# Shaping a nanobody to a CopY family repressor

A proline sits at the heart of this site on a CopY family transcriptional repressor. It belongs to a short loop, with charged helical residues on one side and valine-rich strands on the other. The binder is a nanobody, altered here in steps, each made on the best design so far, called the template, and compared with it. Every structure and every effect on binding comes from computation, with no experiment behind it.

Target sequence: MADTPQPSEAELELLKILWRDGPASAREIQARLPEGLAWAASTTRTVLERMRAKGLLNREEVHGVAVYAAAAGKTQVLGGVLRRLVRGVLEVDGPLPASAFSGSQVLNEAELEELTAVLNADLEKDR

Starting nanobody: QVQLVESGGGLVQAGGSLRLSCAASGYTDSIYYMGWYRQAPGKERELVAGIMIKNGSTYYADSVKGRFTISRDNAKNTVYLQMNSLKPEDTAVYYCAAKEADEPFETYWGQGTQVTVSS

Computed backbone of the complex, before any changes:
């Protein structure tokens, strides 16, 4: 359970519905999709089955209707997303200095210049 | 249609316990899930705990896990929420809900019962 699969942005929206409302059928989930996900019902069923197959959801058949539930809690899943951002996207590796975790939102000016220079060099060199 | 009647709410000091009950009556054959939800003033209603009727699987909000226990009396179509180690932030109106798997896919709600936890 410590290695929860990472949901896509769309899959996370479906998990939010299930965390808030509890177990639900594909039809119930479809009815609660945010406006940005204007999916057909068949698309919702396909996404839910993909999520079940990769371990994000559990499924139970009730009176011939599939009912889905989130397989992991909100904090477990969101904690994994945050860890991926820190380690995988921002490429922060190894122990950070204590000041980075003390609530500072801004690196010191020298550190910001160094990070900016590295990013700008990458962009200019390749493009 | 299904009727839900809650009981057991009240005023309790922090650290105390309450037990909520929800009795379901009417046409319950297609009910697959019953749960407790709560709504504090100015906040959205949120899941507290739920139980699948057939297999007994339970679901808990992270904020109550380890303190609250949902259970079901198989003979009475009744679910209970045992609330231990109560905190002031647990103060809310608690609603029972039941979900139906067949058309029209209704969610039935009780009237709500107030739980107030004083510090």
């Amino acid at each position: 359970m410590a290695d929860t699969p990472q949901p896509s942005e769309a899959e996370l929206e479906l998990l939010k519905i299930l965390w808030r409302d509890g177990p639900a059928s594909a039809r119930e989930i479809q009815a609660r999709l945010p406006e940005g996900l204007a999916w057909a019902a068949s698309t919702t069923r396909t996404v839910l089955e993909r999520m079940r197959a990769k371990g994000l959801l559990n499924r139970e058949e009730v009176h011939g209707v599939a009912v889905y539930a989130a397989a992991a809690g909100k904090t477990q899943v969101l904690g994994g997303v945050l860890r991926r951002l820190v380690r995988g996207v921002l490429e922060v590796d190894g122990p950070l200095p204590a000041s980075a975790f003390s609530g500072s939102q801004v690196l010191n000016e020298a550190e910001l210049e160094e990070l900016t220079a590295v990013l700008n060099a990458d962009l200019e060199k390749d493009r | 249609q299904v009727q839900l009647v809650e009981s057991g709410g009240g005023l309790v000091q922090a650290g105390g316990s309450l037990r909520l009950s929800c009795a379901a009556s009417g046409y319950t054959d297609s009910i697959y899930y019953m749960g407790w939800y709560r709504q504090a003033p100015g906040k959205e209603r949120e899941l507290v705990a739920g139980i699948m009727i057939k297999n007994g699987s339970t679901y808990y909000a992270d904020s109550v896990k380890g303190r609250f226990t949902i259970s079901r009396d198989n003979a009475k179509n009744t679910v209970y929420l045992q609330m231990n180690s109560l905190k002031p932030e647990d103060t809310a109106v608690y609603y029972c809900a039941a979900k139906e798997a067949d058309e029209p896919f209704e969610t039935y709600w009780g009237q709500g019962t107030q739980v107030t936890v004083s510090s």

Numbering runs sequentially along each chain, with no antibody scheme applied. At the start, the binder's Tyr33, Met52 and Tyr59 gather around the target's Pro23, while its framework residues Tyr37 and Leu47 hydrogen-bond to the target backbone at Asp21 and Arg20, respectively.

## The proline loop and its neighbors

The first step pairs S30D with Y33N in CDR1. The binder's Ser30 has no steady contact, while Tyr33 rests on the target's Pro23. The pair is predicted to impair binding severely, and no reliable complex emerges. Aromatic rings stack well on proline, and a small polar asparagine may be a poor stand-in, though the added aspartate could share the blame.

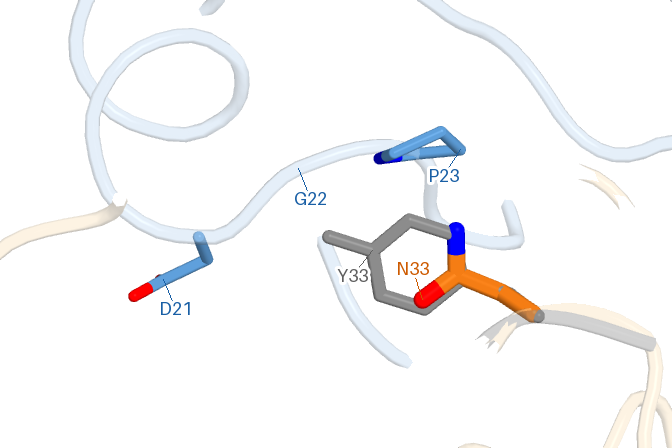
Y33N overlaid on the template's pose near the target's Asp21, Gly22 and Pro23, with the old side chain gray, the new one orange and target residues blue. Only one of the repeated predictions is pictured each time, with dashes for its possible hydrogen bonds; a bond that most other predictions lack is treated as absent in the text.

Next come D102W and E103Q in CDR3, where Asp102 has no lasting contact and Glu103 forms a salt bridge with the target's Arg27. This step is predicted to be neutral, so the template stays. Trp102 reaches the target's His63 and the binder's Phe105 picks up the target's Glu28, but Gln103 holds nothing. New packing may roughly offset the lost charge pair.

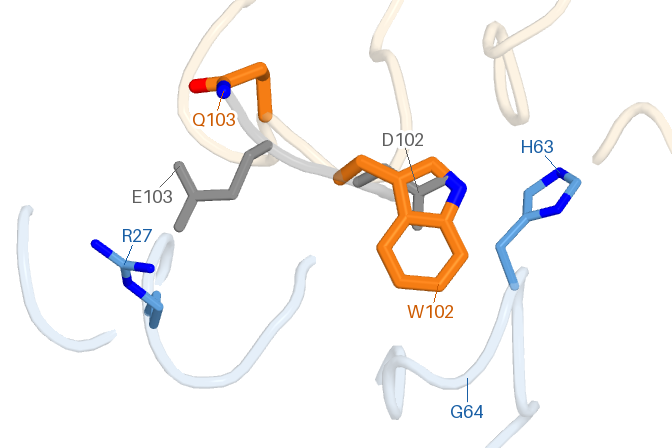
E103Q and D102W with the target's Arg27, His63 and Gly64.

Y33F removes the hydroxyl from the ring on the target's Pro23, and K99I replaces a lysine that hydrogen-bonds to the target backbone at Asp21 and Pro23. Together they are expected to hurt badly, leaving no dependable pose. Phenylalanine keeps the ring, so suspicion leans toward isoleucine, which cannot donate the lysine's hydrogen bonds.

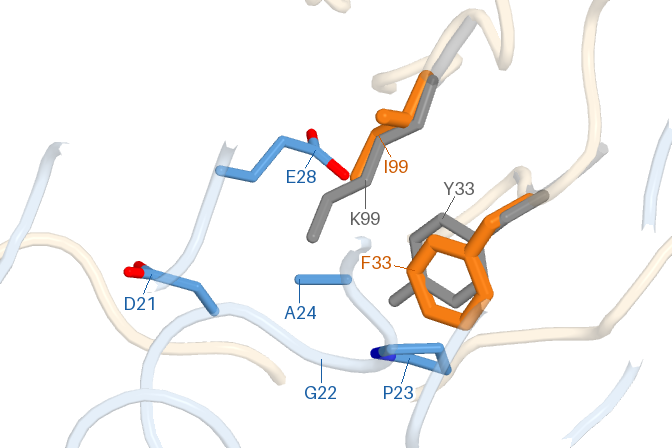
K99I and Y33F overlaid on the template's pose by the target's Asp21, Pro23 and Glu28.

Y32I and Y33G change neighboring binder tyrosines. Tyr32 hydrogen-bonds to the target's Glu28 and lies against its Val62 and Val67, while Tyr33 covers the proline. The step is predicted to be strongly deleterious, and the nanobody cannot be placed with confidence. Losing both rings probably strips away much of CDR1's contact surface.

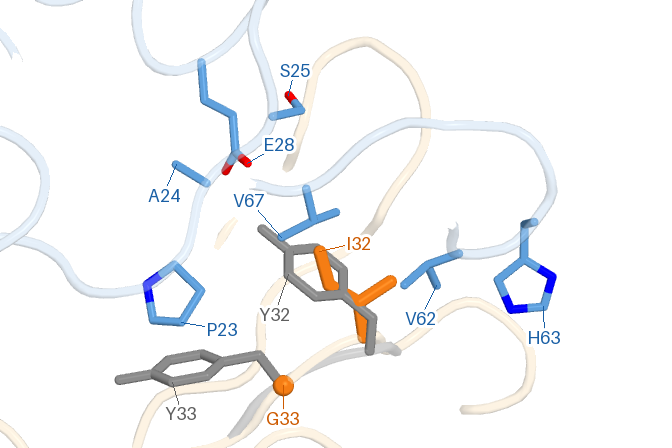
Y32I and Y33G overlaid on the template's pose near the target's Pro23, Glu28, Val62 and Val67.

N55D alters a CDR2 asparagine that hydrogen-bonds to the target's Glu60, and K99I again replaces the lysine bound to the proline loop. The combination is predicted to impair binding sharply, with no trustworthy pose. Aspartate would face a like charge at Glu60, so either substitution could be responsible.

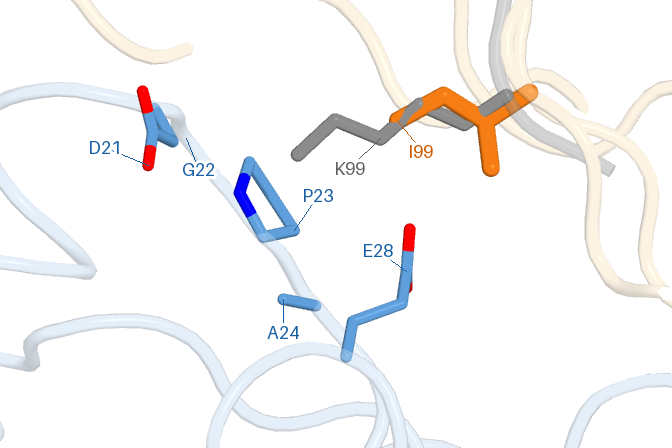
K99I overlaid on the template's pose beside the target's Asp21, Gly22 and Pro23.

In the following step, Y33D takes the ring off the target's Pro23, and F105W enlarges the binder ring lying on the target's Arg27. This is expected to hurt greatly, and the model settles on no convincing complex. A carboxylate is a poor cover for proline, which may be explanation enough, although the tryptophan's part is not isolated.

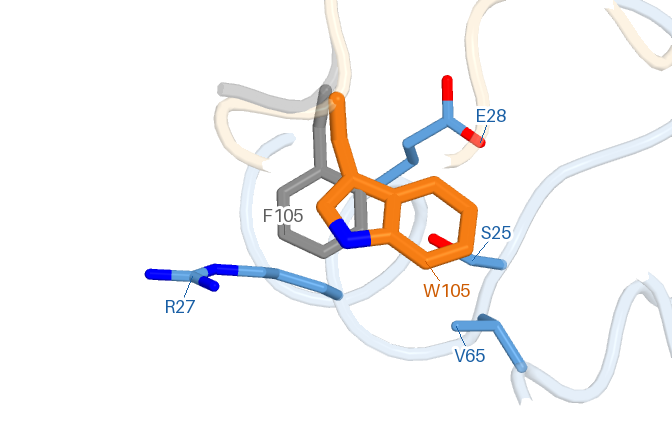
F105W overlaid on the template's pose near the target's Ser25, Arg27, Glu28 and Val65.

S57E puts a charge on a binder position with no steady contact, while K99I once more removes the lysine's bonds to the target backbone. The result is predicted to be highly deleterious, and the pose is unresolved. K99I has now fared this way with three different partners, suggesting that a branched hydrophobic side chain is unwelcome beside the loop's carbonyls.

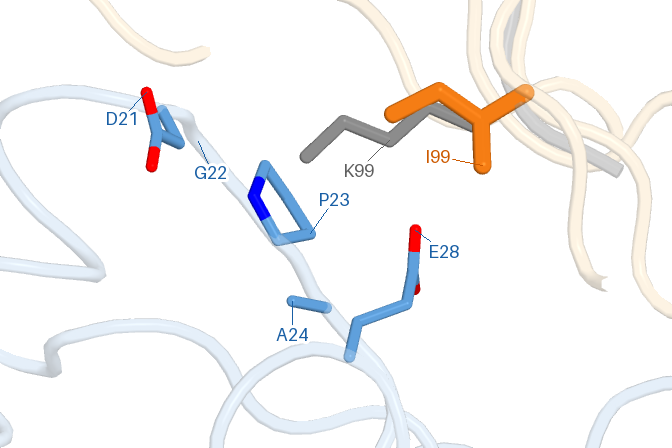
K99I overlaid on the template's pose by the target's Asp21, Pro23, Ala24 and Glu28.

## The valine patch and the strand edge

Y32L shortens the binder residue touching the target's Glu28, Val62 and Val67, and D102W again replaces the contact-free aspartate. This pair is predicted to improve binding, and it becomes the template. The pose shifts: Leu32 moves to the target's His63, while Trp102 spreads over its Pro23, Ala24, Val62, Val65 and Val67 and makes a backbone hydrogen bond to its Ser25. The binder's Met52 gains the target's Val62 and its Tyr59 bonds to the target's Glu60, though Lys99 gives up its bonds to the loop.

With Tyr32 present, the same tryptophan reached only His63. The likely reading is that leucine vacates the hydrophobic patch and lets the broad indole ring cover it.

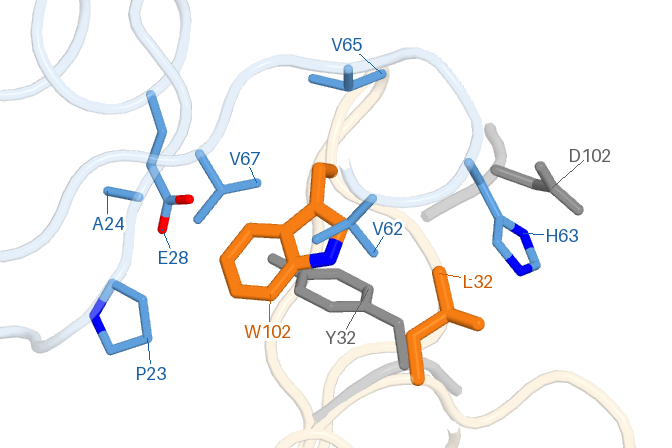
D102W and Y32L among the target's Pro23, Ala24, Val62, His63, Val65 and Val67.

On this template, N55K lengthens a residue that only grazes the target's Glu60, and F105W replaces a ring lying against the target's Arg27, Glu28 and Ala31. The step is expected to help, and both substitutions are carried forward. Lys55 hydrogen-bonds to the target backbone at Glu61, whereas Trp105 has no steady contact. The binder's Pro104 now meets Glu28 and Ala31, and Trp102 trades Pro23 for Glu28. A long, positive side chain plausibly suits this acidic strand, but a rearranged CDR3 could matter as much.

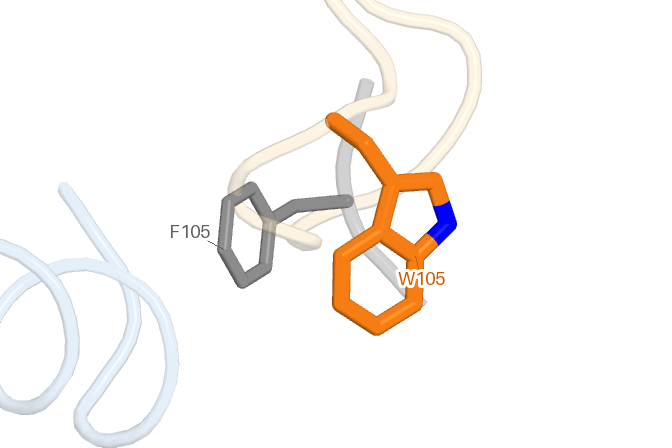
F105W, with no target residue near enough to be drawn.

M52R and K99R introduce two arginines. The binder's Met52 sits on the target's Pro23 and Val62, and Lys99 now forms a salt bridge with the target's Glu28, close to the like charge of its Arg32. The pair is predicted to impair binding heavily, and no credible pose is found. Arginine at 52 would push a charge into a nonpolar contact, and the bulkier group at 99 may also fit poorly.

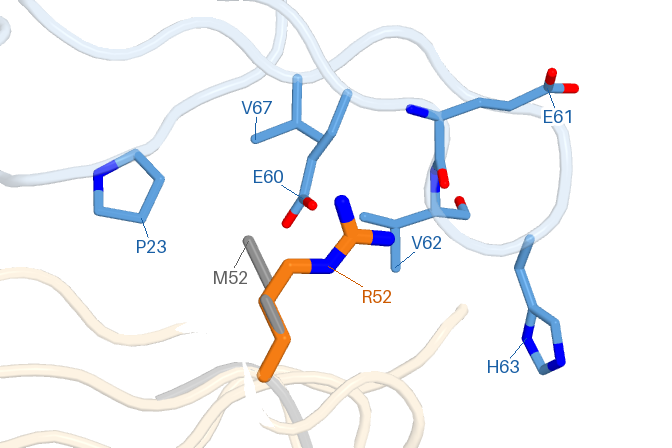
M52R overlaid on the template's pose near the target's Pro23, Glu60, Val62 and Val67.

K55H replaces the lysine bonded to the target's Glu61 backbone, and E103H replaces the glutamate paired with the target's Arg27. The step is predicted to be strongly deleterious. In a shifted pose, His55 merely leans on the target's Glu60 and His103 makes no lasting contact. The binder's Glu44 loses a salt bridge to the target's Arg20, and its Asp62 comes near the like-charged Glu111 of the target. Losing polar anchors on both flanks probably lets the nanobody slide.

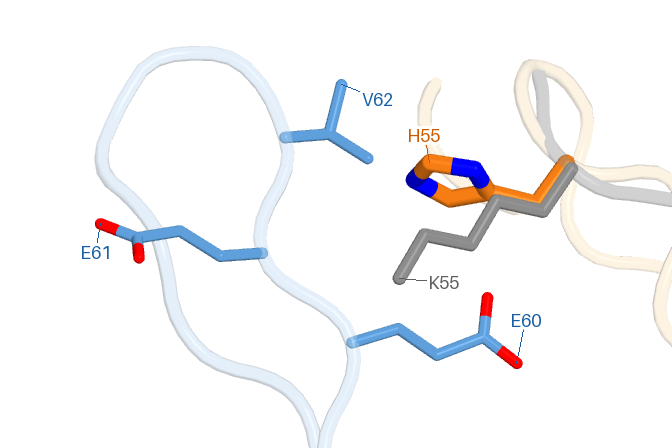
K55H beside the target's Glu60, Glu61 and Val62.

Next, L32H changes the leucine on the target's His63, and E103G removes the side chain paired with the target's Arg27. A large loss is predicted: the pair is expected to hurt binding badly. Gly103 holds nothing, His32 moves onto the target's Val62, and the binder's Trp102 loses the target's Ala24 and Ser25. Histidine may crowd the tryptophan, while glycine may loosen the loop that carries it.

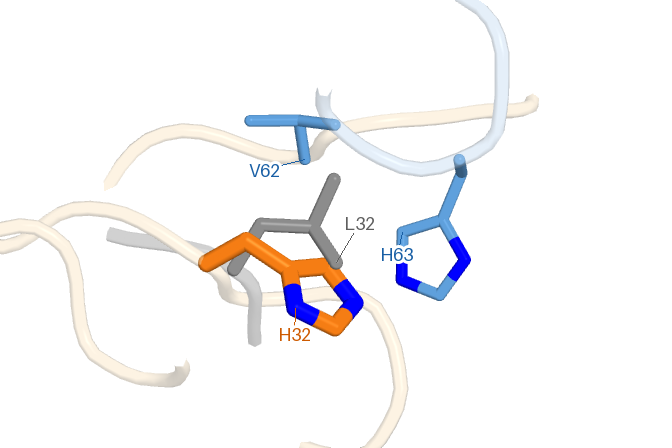
L32H beside the target's Val62 and His63.

## The core contacts of CDR2 and CDR3

M52R returns alongside W102Q. The methionine touches the target's Pro23 and Val62, and the tryptophan covers its Ala24, Glu28 and the three valines. This step is predicted to impair binding drastically, with no reliable placement. Both substitutions set polar groups against largely nonpolar surface, a likely source of trouble.

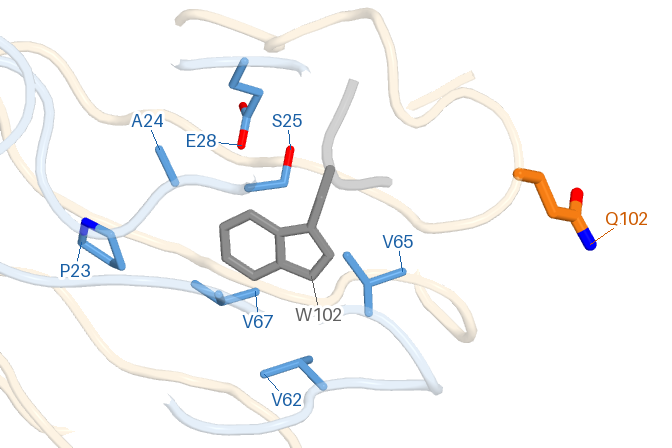
W102Q overlaid on the template's pose by the target's Ala24, Val62, Val65 and Val67.

With M52R and W102Y, the same methionine on Pro23 is replaced, and a smaller aromatic takes over from the tryptophan on the valines. Again the step is predicted to be highly deleterious, and the pose remains uncertain. M52R has now fared poorly with three partners, which points to the arginine and leaves open whether tyrosine alone could serve at 102.

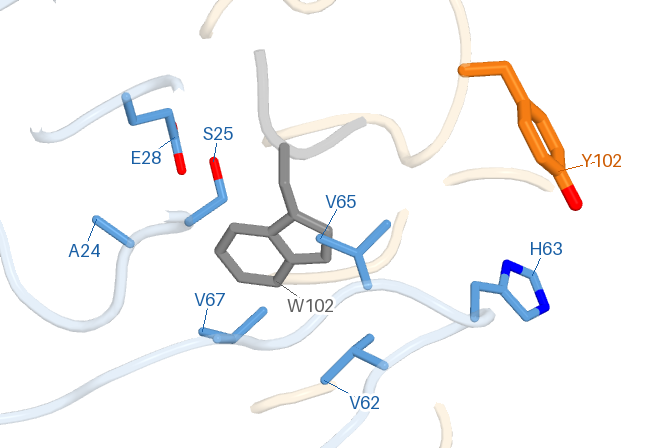
W102Y overlaid on the template's pose by the target's Ala24, Val62, His63, Val65 and Val67.

S57G and Y59E alter two binder residues that hydrogen-bond to the target's Glu60; Tyr59 also lies on the target's Pro23 and Ala69. They are expected to hurt severely, and no dependable complex results. The pair removes both hydroxyls and a ring while putting a negative charge near Glu60, any of which could contribute.

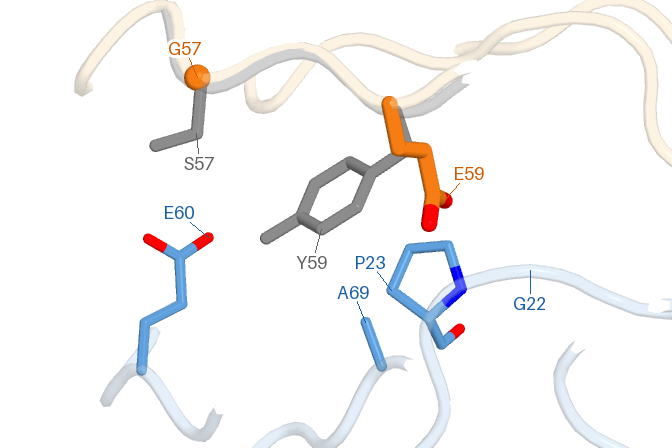
Y59E and S57G overlaid on the template's pose near the target's Pro23, Glu60 and Ala69.

L32I and S57T are conservative substitutions of the leucine on the target's His63 and the serine bonded to its Glu60. They are predicted to impair binding, plainly though less severely, so the template is kept. Thr57 only brushes Glu60, Ile32 moves to the target's Val62, and the binder's Trp102 loses the target's Ala24, Ser25 and Glu28. As with histidine, a side chain at 32 that settles on Val62 appears to disturb the tryptophan, although the weaker contact at 57 may also count.

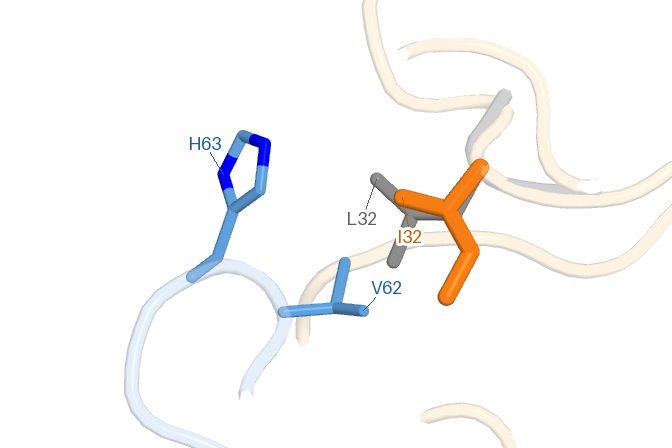
L32I beside the target's Val62 and His63.

## What the site asks of a binder

The best design carries Y32L, N55K, D102W and F105W. It has a confidently modelled interface and is predicted to bind far better than the starting nanobody.

Final nanobody: QVQLVESGGGLVQAGGSLRLSCAASGYTDSILYMGWYRQAPGKERELVAGIMIKKGSTYYADSVKGRFTISRDNAKNTVYLQMNSLKPEDTAVYYCAAKEAWEPWETYWGQGTQVTVSS

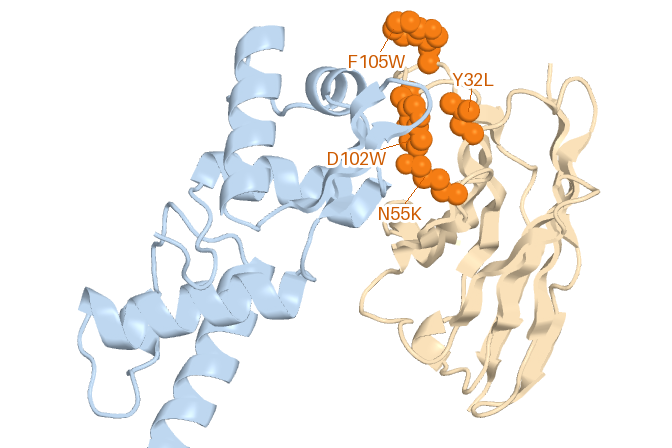
The final complex, with the target pale blue, the binder pale orange and side chains that differ from the start as orange spheres.

Because substitutions came in pairs, individual roles remain inferences. The predictions favor a large aromatic at binder position 102 over the target's Ala24, Val62, Val65 and Val67, with leucine at 32 standing aside on His63. They favor keeping the target's Pro23 covered by the binder's Tyr33, Met52 and Tyr59, with the framework still bonded to the backbone just before it.

Around that core, they favor polar partners: the binder's Lys55 for the Glu61 backbone, Ser57 and Tyr59 for Glu60, Lys99 for Glu28, Glu103 for Arg27 and Glu44 for Arg20. Trp105 is retained but has no steady contact to recommend it.

The things to avoid, on these predictions, are small or charged residues over the proline, isoleucine at binder position 99, acidic side chains facing the target's Glu60, and anything at binder position 32 that competes with the tryptophan for the valine patch.